# A nanobody against a Hyphomicrobiales surface antigen domain

The starting design is a nanobody (VHH) that lies across the strands of a surface antigen domain-containing protein from Hyphomicrobiales.

Target sequence: MTGRLTGGLVGDRSKSRAASETVSAAAAALYAAWQVDDLGRQLDDGDRRLAAEADFVALETGGAGIARDWHNPATGRHGQVTPGPAYAVNQYTCRDFVDAVVVDSRRETRRSTACRQPDGSWRPIS

Starting nanobody: QVQLQESGGGLVQAGGSLRLSCAASGSIGNILEMGWYRQAPGKQRELVAAIDRSGETFYANSVKGRFTISRDNAANTVYLQMNSLKPEDTAVYYCNVNAIDDDLDAYDYWGQGTQVTVSS

Predicted structure:
Amino acid sequence: MTGRLTGGLVGDRSKSRAASETVSAAAAALYAAWQVDDLGRQLDDGDRRLAAEADFVALETGGAGIARDWHNPATGRHGQVTPGPAYAVNQYTCRDFVDAVVVDSRRETRRSTACRQPDGSWRPIS
Amino acid sequence: QVQLQESGGGLVQAGGSLRLSCAASGSIGNILEMGWYRQAPGKQRELVAAIDRSGETFYANSVKGRFTISRDNAANTVYLQMNSLKPEDTAVYYCNVNAIDDDLDAYDYWGQGTQVTVSS
Repeated sequence: MTGRLTGGLVGDRSKSRAASETVSAAAAALYAAWQVDDLGRQLDDGDRRLAAEADFVALETGGAGIARDWHNPATGRHGQVTPGPAYAVNQYTCRDFVDAVVVDSRRETRRSTACRQPDGSWRPIS
Repeated sequence: QVQLQESGGGLVQAGGSLRLSCAASGSIGNILEMGWYRQAPGKQRELVAAIDRSGETFYANSVKGRFTISRDNAANTVYLQMNSLKPEDTAVYYCNVNAIDDDLDAYDYWGQGTQVTVSS
């Protein structure tokens, strides 16, 4: 009974615990960046989707310096994303952000930059 | 600066138990997670257990069901209860605090390490 087990809304507010089968359109570019990243290639698709959705939420709504956690119960992998302050590059709003992920019993970190697009998505530029 | 004081290591027979503790002091910043890593001779340092700000816990597969991490926020202290110890658990155990500052620089703070030796 899949309706009784609706993901994410039950018992979880500040972190993504239920692996989504798809990534939102707004997080698609972040997910694609994870797929080609050296750290992202050590993750499975569920991990990358959760990380990309956490990245999007942190970039779109998160306060500077305030981490958002994610956890994939299927793989046991977890991480955090912390956004920096927003700044302008011409007409775009951009933010730096740091992902930390525990993979193979080691923590790896990655600093990135993304800019908000007219369609509401965030696109990484570094 | 963050200072980490570890205690609780030692020599124990297989099947025995030890309890590690780690007290953090100083200006810690924005903590992402706290926990323990371990390093056996000839191996890379590996995560054993971690606890994040929400209290959610994470364990290496090799220790699940035997080890329990917990935290006392008032004393800024994290504990590792290690039950059913095996010779394979023999290692130096390091307390770790992972934090991030306002400039998005991430830091790992490490204790000095405490030896755990499990004899057969």

Residues are numbered sequentially along each chain, not by an antibody scheme. All structures and outcomes here are computer predictions, and none has been measured.

In CDR2, the binder's E56 and F58 lie against target H71, with F58 also reaching target H78. Binder E33, N96, N98 and D108 gather around target R107. Further along CDR3, I100 and L104 cover a patch that includes target T82, P83 and V98, while framework residue L47 meets target S105.

Each design changes the template, meaning the best design so far, and is compared with it. Changes always refer to binder residues.

## The CDR loops along the target's strands

What happens when G29R in CDR1 is combined with E56T in CDR2?

Prediction: Predicted affinity decreases sharply, and the starting design remains the template. Binder G29 has no consistent contact, whereas E56 hydrogen-bonds to target H71 and rests against it. The variant has no reliable placement on the target. Threonine may be too short to reach the histidine, or arginine may disturb a loop shape that glycine allows.

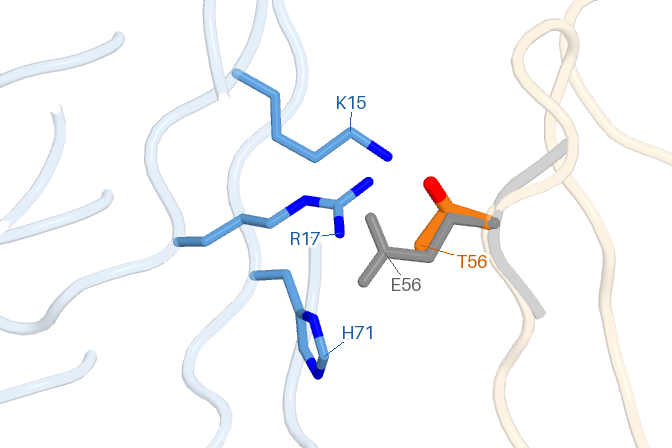
E56T laid onto the earlier pose near target K15, R17 and H71, with the old side chain gray, the new one orange and target residues blue. In every panel, a dashed line is a polar contact in that particular model; a bond that most other predictions lack is treated as absent in the text.

What does D52N do in CDR2?

Prediction: This design outperforms the template in silico and replaces it. Binder D52 sits close to target D69, pairing like charges. Asparagine keeps nearly the same shape without the charge, and only grazes target D69 and Q80. Binder R53 also gains a hydrogen bond to the backbone of target A67. Relief of repulsion is the likely benefit.

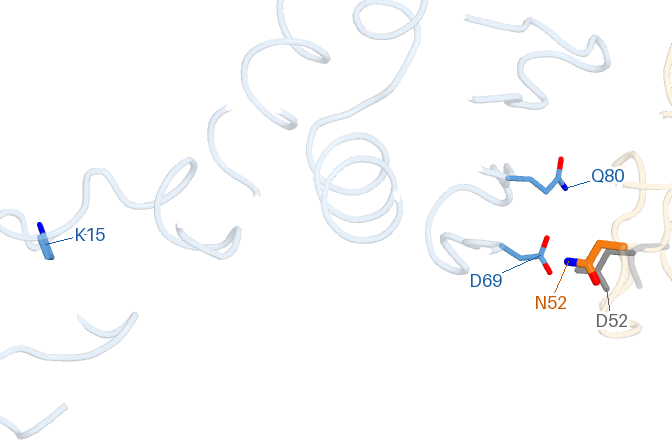
D52N beside target K15, D69 and Q80.

How does N96L, at the base of CDR3, fare?

Prediction: It is predicted to weaken binding greatly, so the D52N template stands. Binder N96 hydrogen-bonds to target R107. Leucine is similar in size but cannot accept that bond, and no dependable pose emerges. The arginine appears to need a polar partner here.

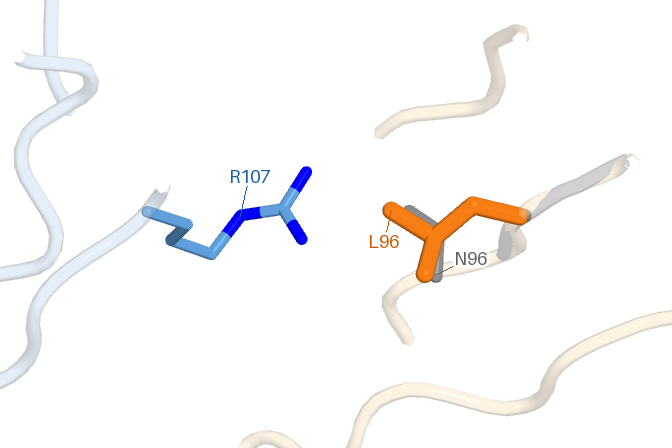
N96L overlaid on the earlier pose, with target R107.

What follows from F58H in CDR2?

Prediction: Predicted binding is much weaker, and the change is dropped. Binder F58 presses against target H71 and H78; with histidine, the nanobody's position becomes uncertain. Histidine is also aromatic, but its smaller, more polar ring probably makes a poorer surface for the target's histidines.

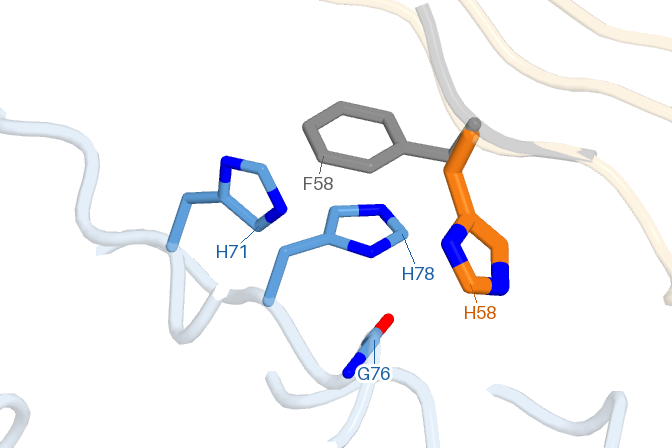
F58H overlaid on the earlier pose, with target H71, G76 and H78.

## CDR1 and the surface around target H78

What is the effect of E33L in CDR1 together with N98E in CDR3?

Prediction: The pair underperforms badly in silico and is set aside. In the template, binder E33 hydrogen-bonds to target H78 and Q80 and forms a salt bridge with target R107, while binder N98 lies against that arginine and hydrogen-bonds to it. The variant has no trustworthy pose. Leucine cannot make E33's polar bonds, and an acid at 98 apparently does not compensate, though either change could be responsible.

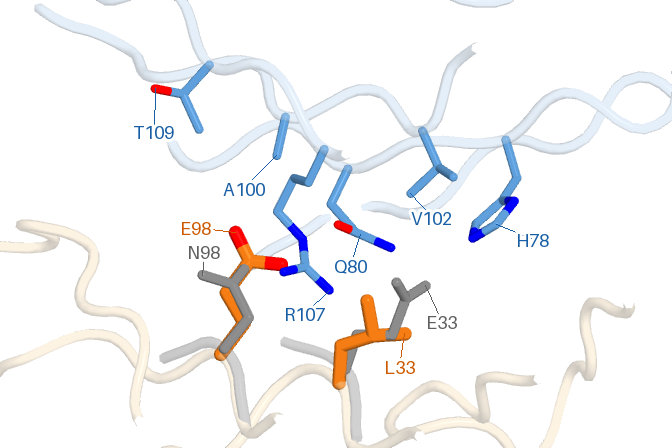
E33L and N98E overlaid on the earlier pose, with target H78, Q80, A100 and R107.

And N30Q in CDR1 with F58I in CDR2?

Prediction: Predicted affinity decreases steeply, leaving the template as it is. Binder N30 hydrogen-bonds to the backbone of target G65, and F58 covers target H71 and H78. After the changes, no convincing complex forms. Glutamine's extra length could misplace the amide, and isoleucine is hydrophobic but lacks a flat face. Their effects cannot be separated here.

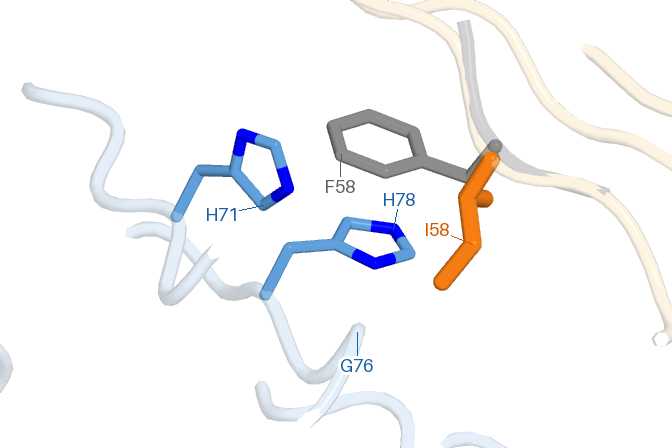
F58I overlaid on the earlier pose, with target H71, G76 and H78.

What does reversing a CDR1 charge with E33R do?

Prediction: The reversal is predicted to weaken binding severely and is not kept. It removes the glutamate that links target H78, Q80 and R107, and the nanobody finds no settled position. A positive side chain facing target R107 would plausibly turn attraction into repulsion.

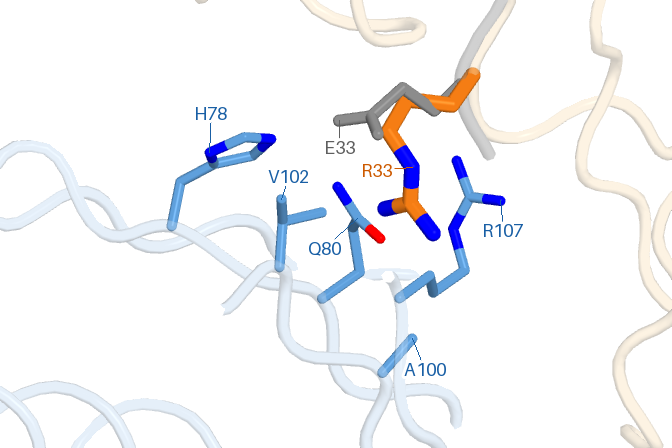
E33R overlaid on the earlier pose, with target H78, Q80, V102 and R107.

## The CDR3 tip and position 58

How do I100A and L104F behave together in CDR3?

Prediction: Predicted binding is far weaker, and neither change carries forward. Binder I100 rests on target T82 and V98, but alanine makes no lasting contact. Binder L104 nestles among target T82, P83, G84, D96, F97, V98 and R111, with a backbone hydrogen bond to R111. Phenylalanine instead lies against target A64, G65, G84 and P85. The bond from binder N98 to target R107 also disappears. Shrinking one side chain while enlarging the other seems to pull the loop off its patch.

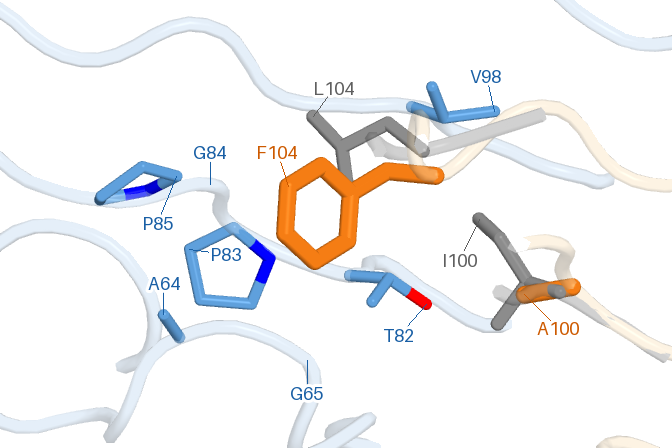
L104F and I100A, with target A64, G65, T82, G84, P85 and V98.

What does F58N do in CDR2?

Prediction: This design underperforms the template by a wide margin in silico and is discarded. A small polar amide replaces the ring lying on target H71 and H78, and the pose becomes unreliable. Asparagine could in principle hydrogen-bond to a histidine, but that does not appear to replace broad contact.

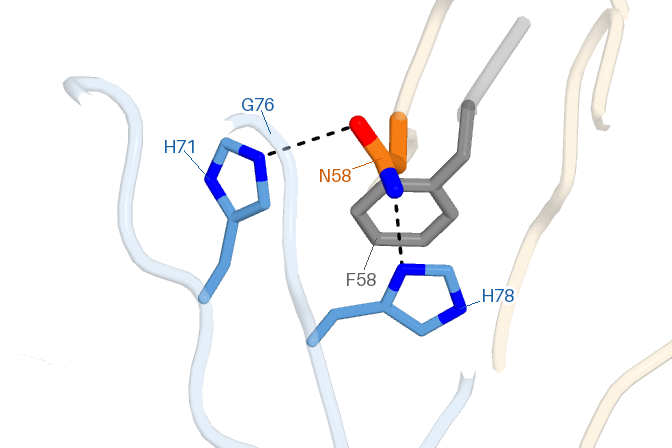
F58N near target H71, G76 and H78.

What about F58S at the same position?

Prediction: Predicted affinity again decreases greatly, so the template keeps F58. No credible placement is found with serine, whose short side chain would leave most of the ring's space beside target H71 and H78 empty.

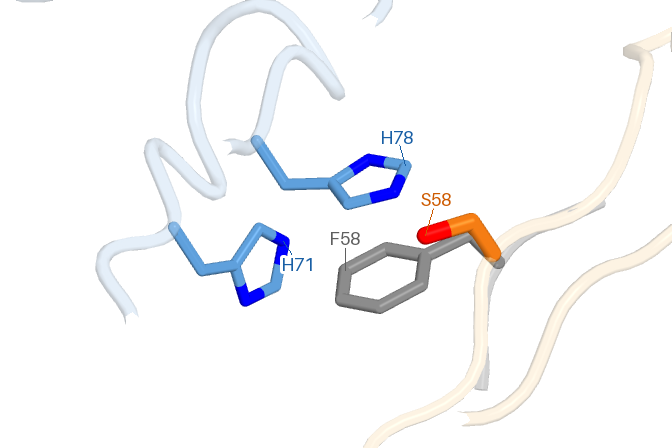
F58S overlaid on the earlier pose, with target H71 and H78.

## Around target A67, H71 and R107

What comes of R53W in CDR2 with N98W in CDR3?

Prediction: Predicted binding is weaker, and the template is unchanged. Binder W53 still lies against target A67 but lacks arginine's hydrogen bond to its backbone. Binder W98 gives up asparagine's bond to target R107 and spreads over target A100, R107 and T109.

Elsewhere, binder L32 settles against target Q80 and binder S54 hydrogen-bonds to target D69. However, binder E56 comes close to the like-charged D69, and binder L47 loses its backbone bond to target S105. With so many shifts, the decline cannot be assigned to either tryptophan.

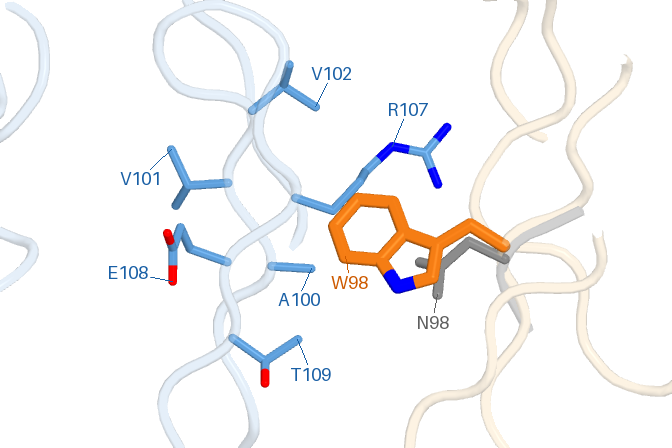
N98W with target A100, V102, R107 and T109.

How does L32E in CDR1 fare?

Prediction: It is predicted to weaken binding substantially and is left behind. Binder L32 only brushes target A67, Q80 and T82, yet the glutamate variant has no dependable pose. Such light contacts do not explain the loss. Leucine may support the loop's shape, or a charge may be costly in this space.

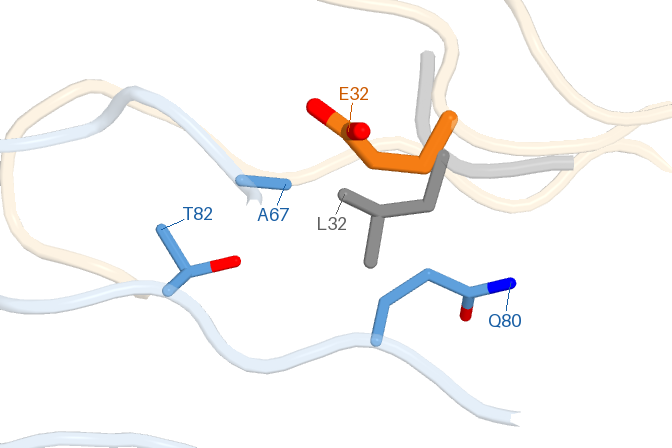
L32E overlaid on the earlier pose, with target A67, Q80 and T82.

What does F58T do in CDR2?

Prediction: Predicted affinity decreases heavily, and the D52N design remains the template. Threonine offers a methyl group and a hydroxyl where phenylalanine presents a whole ring to target H71 and H78, and the complex is again poorly defined. Like the other replacements here, it lacks the broad nonpolar face that the site seems to favor.

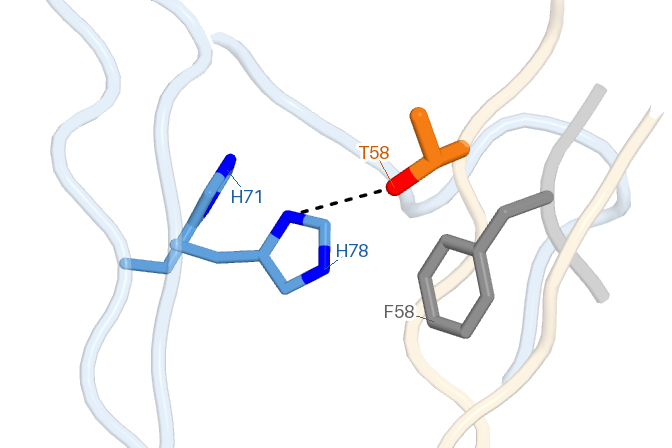
F58T beside target H71 and H78.

What happens with R53S in CDR2 plus A106T in CDR3?

Prediction: Together they are predicted to strengthen binding, and both join D52N in the new template. Binder R53 lies on target A67 and bonds to its backbone, whereas serine just skims target D69. Binder A106 has no regular contact, while threonine lightly meets target V98 and T109.

Binder S54 gains a hydrogen bond to target D69, and binder L47 loses its backbone-to-backbone bond with target S105. The smaller residue at 53 may let CDR2 settle differently, but these contacts do not clearly explain the gain, and neither change is tested alone.

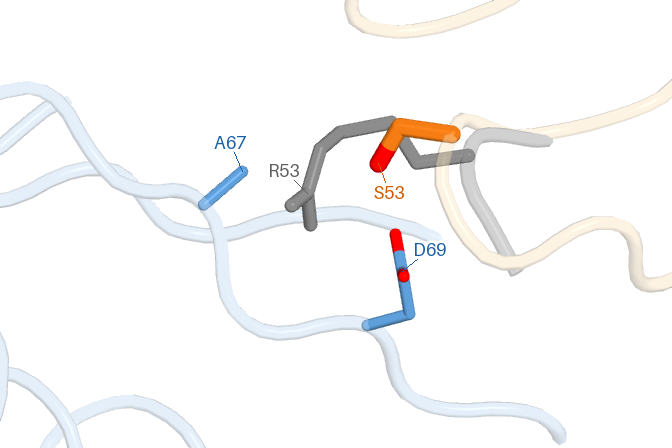
R53S near target A67 and D69.

What does N98F do in CDR3?

Prediction: Predicted binding is much stronger, and this design becomes the template. Binder N98 touches and hydrogen-bonds to target R107. Phenylalanine gives up the bond but covers target A100 and T109 as well as R107. A flat ring can bury small side chains and lie along an arginine, which probably outweighs the lost bond. Tryptophan reaches the same residues in a design that underperforms in silico, but its greater bulk and the accompanying R53W cloud that comparison.

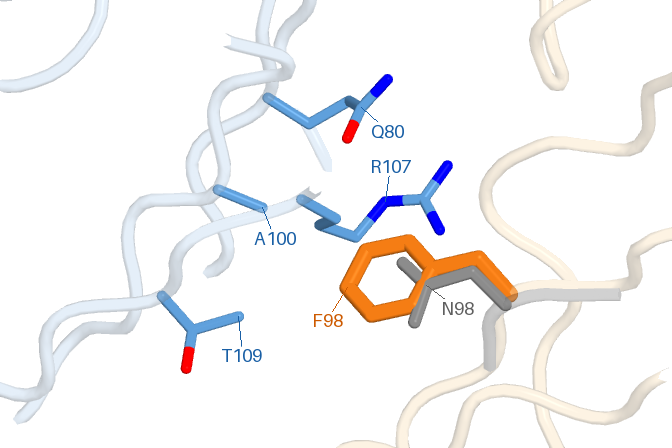
N98F with target Q80, A100, R107 and T109.

What follows from changing that residue to leucine, F98L?

Prediction: The design underperforms markedly in silico, so F98 stays. Leucine keeps contact with target R107 but no longer covers target A100 or T109. A backbone hydrogen bond from binder L47 to target S105, present in the current template, is also lost. Hydrophobicity alone seems insufficient without the ring's reach and flatness.

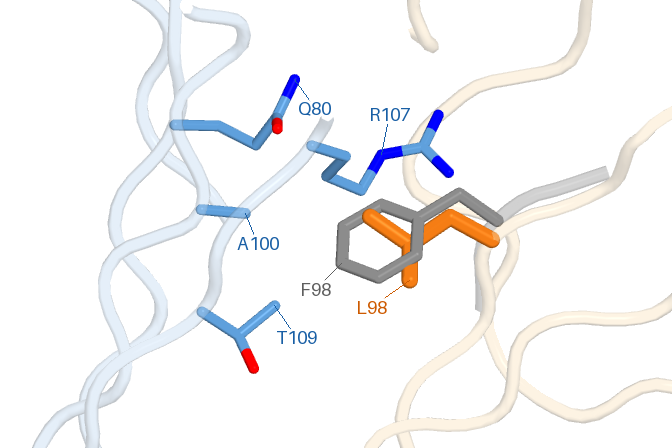
F98L with target Q80, A100, R107 and T109.

## What this target wants from a binder

The best design overall carries D52N, R53S, N98F and A106T. Its modelled interface is well defined, and its predicted binding is much stronger than that of the starting nanobody.

Best design: QVQLQESGGGLVQAGGSLRLSCAASGSIGNILEMGWYRQAPGKQRELVAAINSSGETFYANSVKGRFTISRDNAANTVYLQMNSLKPEDTAVYYCNVFAIDDDLDTYDYWGQGTQVTVSS

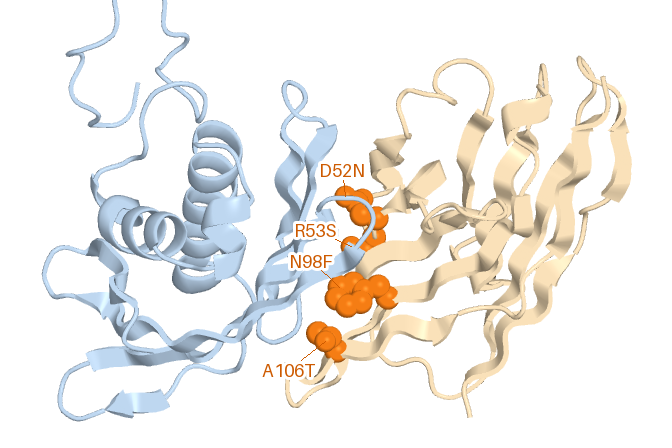
The whole final complex, with the target pale blue, the binder pale orange and side chains that differ from the start shown as orange spheres.

The predictions favor phenylalanine at binder position 58, against target H71 and H78, and at 98, across target A100, R107 and T109. They also favor polar partners around that arginine: the acidic E33 and the amide of N96, accompanied by an untested salt bridge from binder D108.

Beside target D69, they favor neutral residues, with binder N52 making contact and S54 supplying a hydrogen bond. Binder S53 and T106 are supported only as a pair. The aliphatic I100 and L104 suit the patch around target V98, while binder N30 bonds to target G65 and binder E56 to target H71, although these positions are changed only in combinations.

The predictions argue against an acid at binder position 32 or 52, a positive charge at 33, leucine at 96 or 98, and smaller or more polar replacements for F58.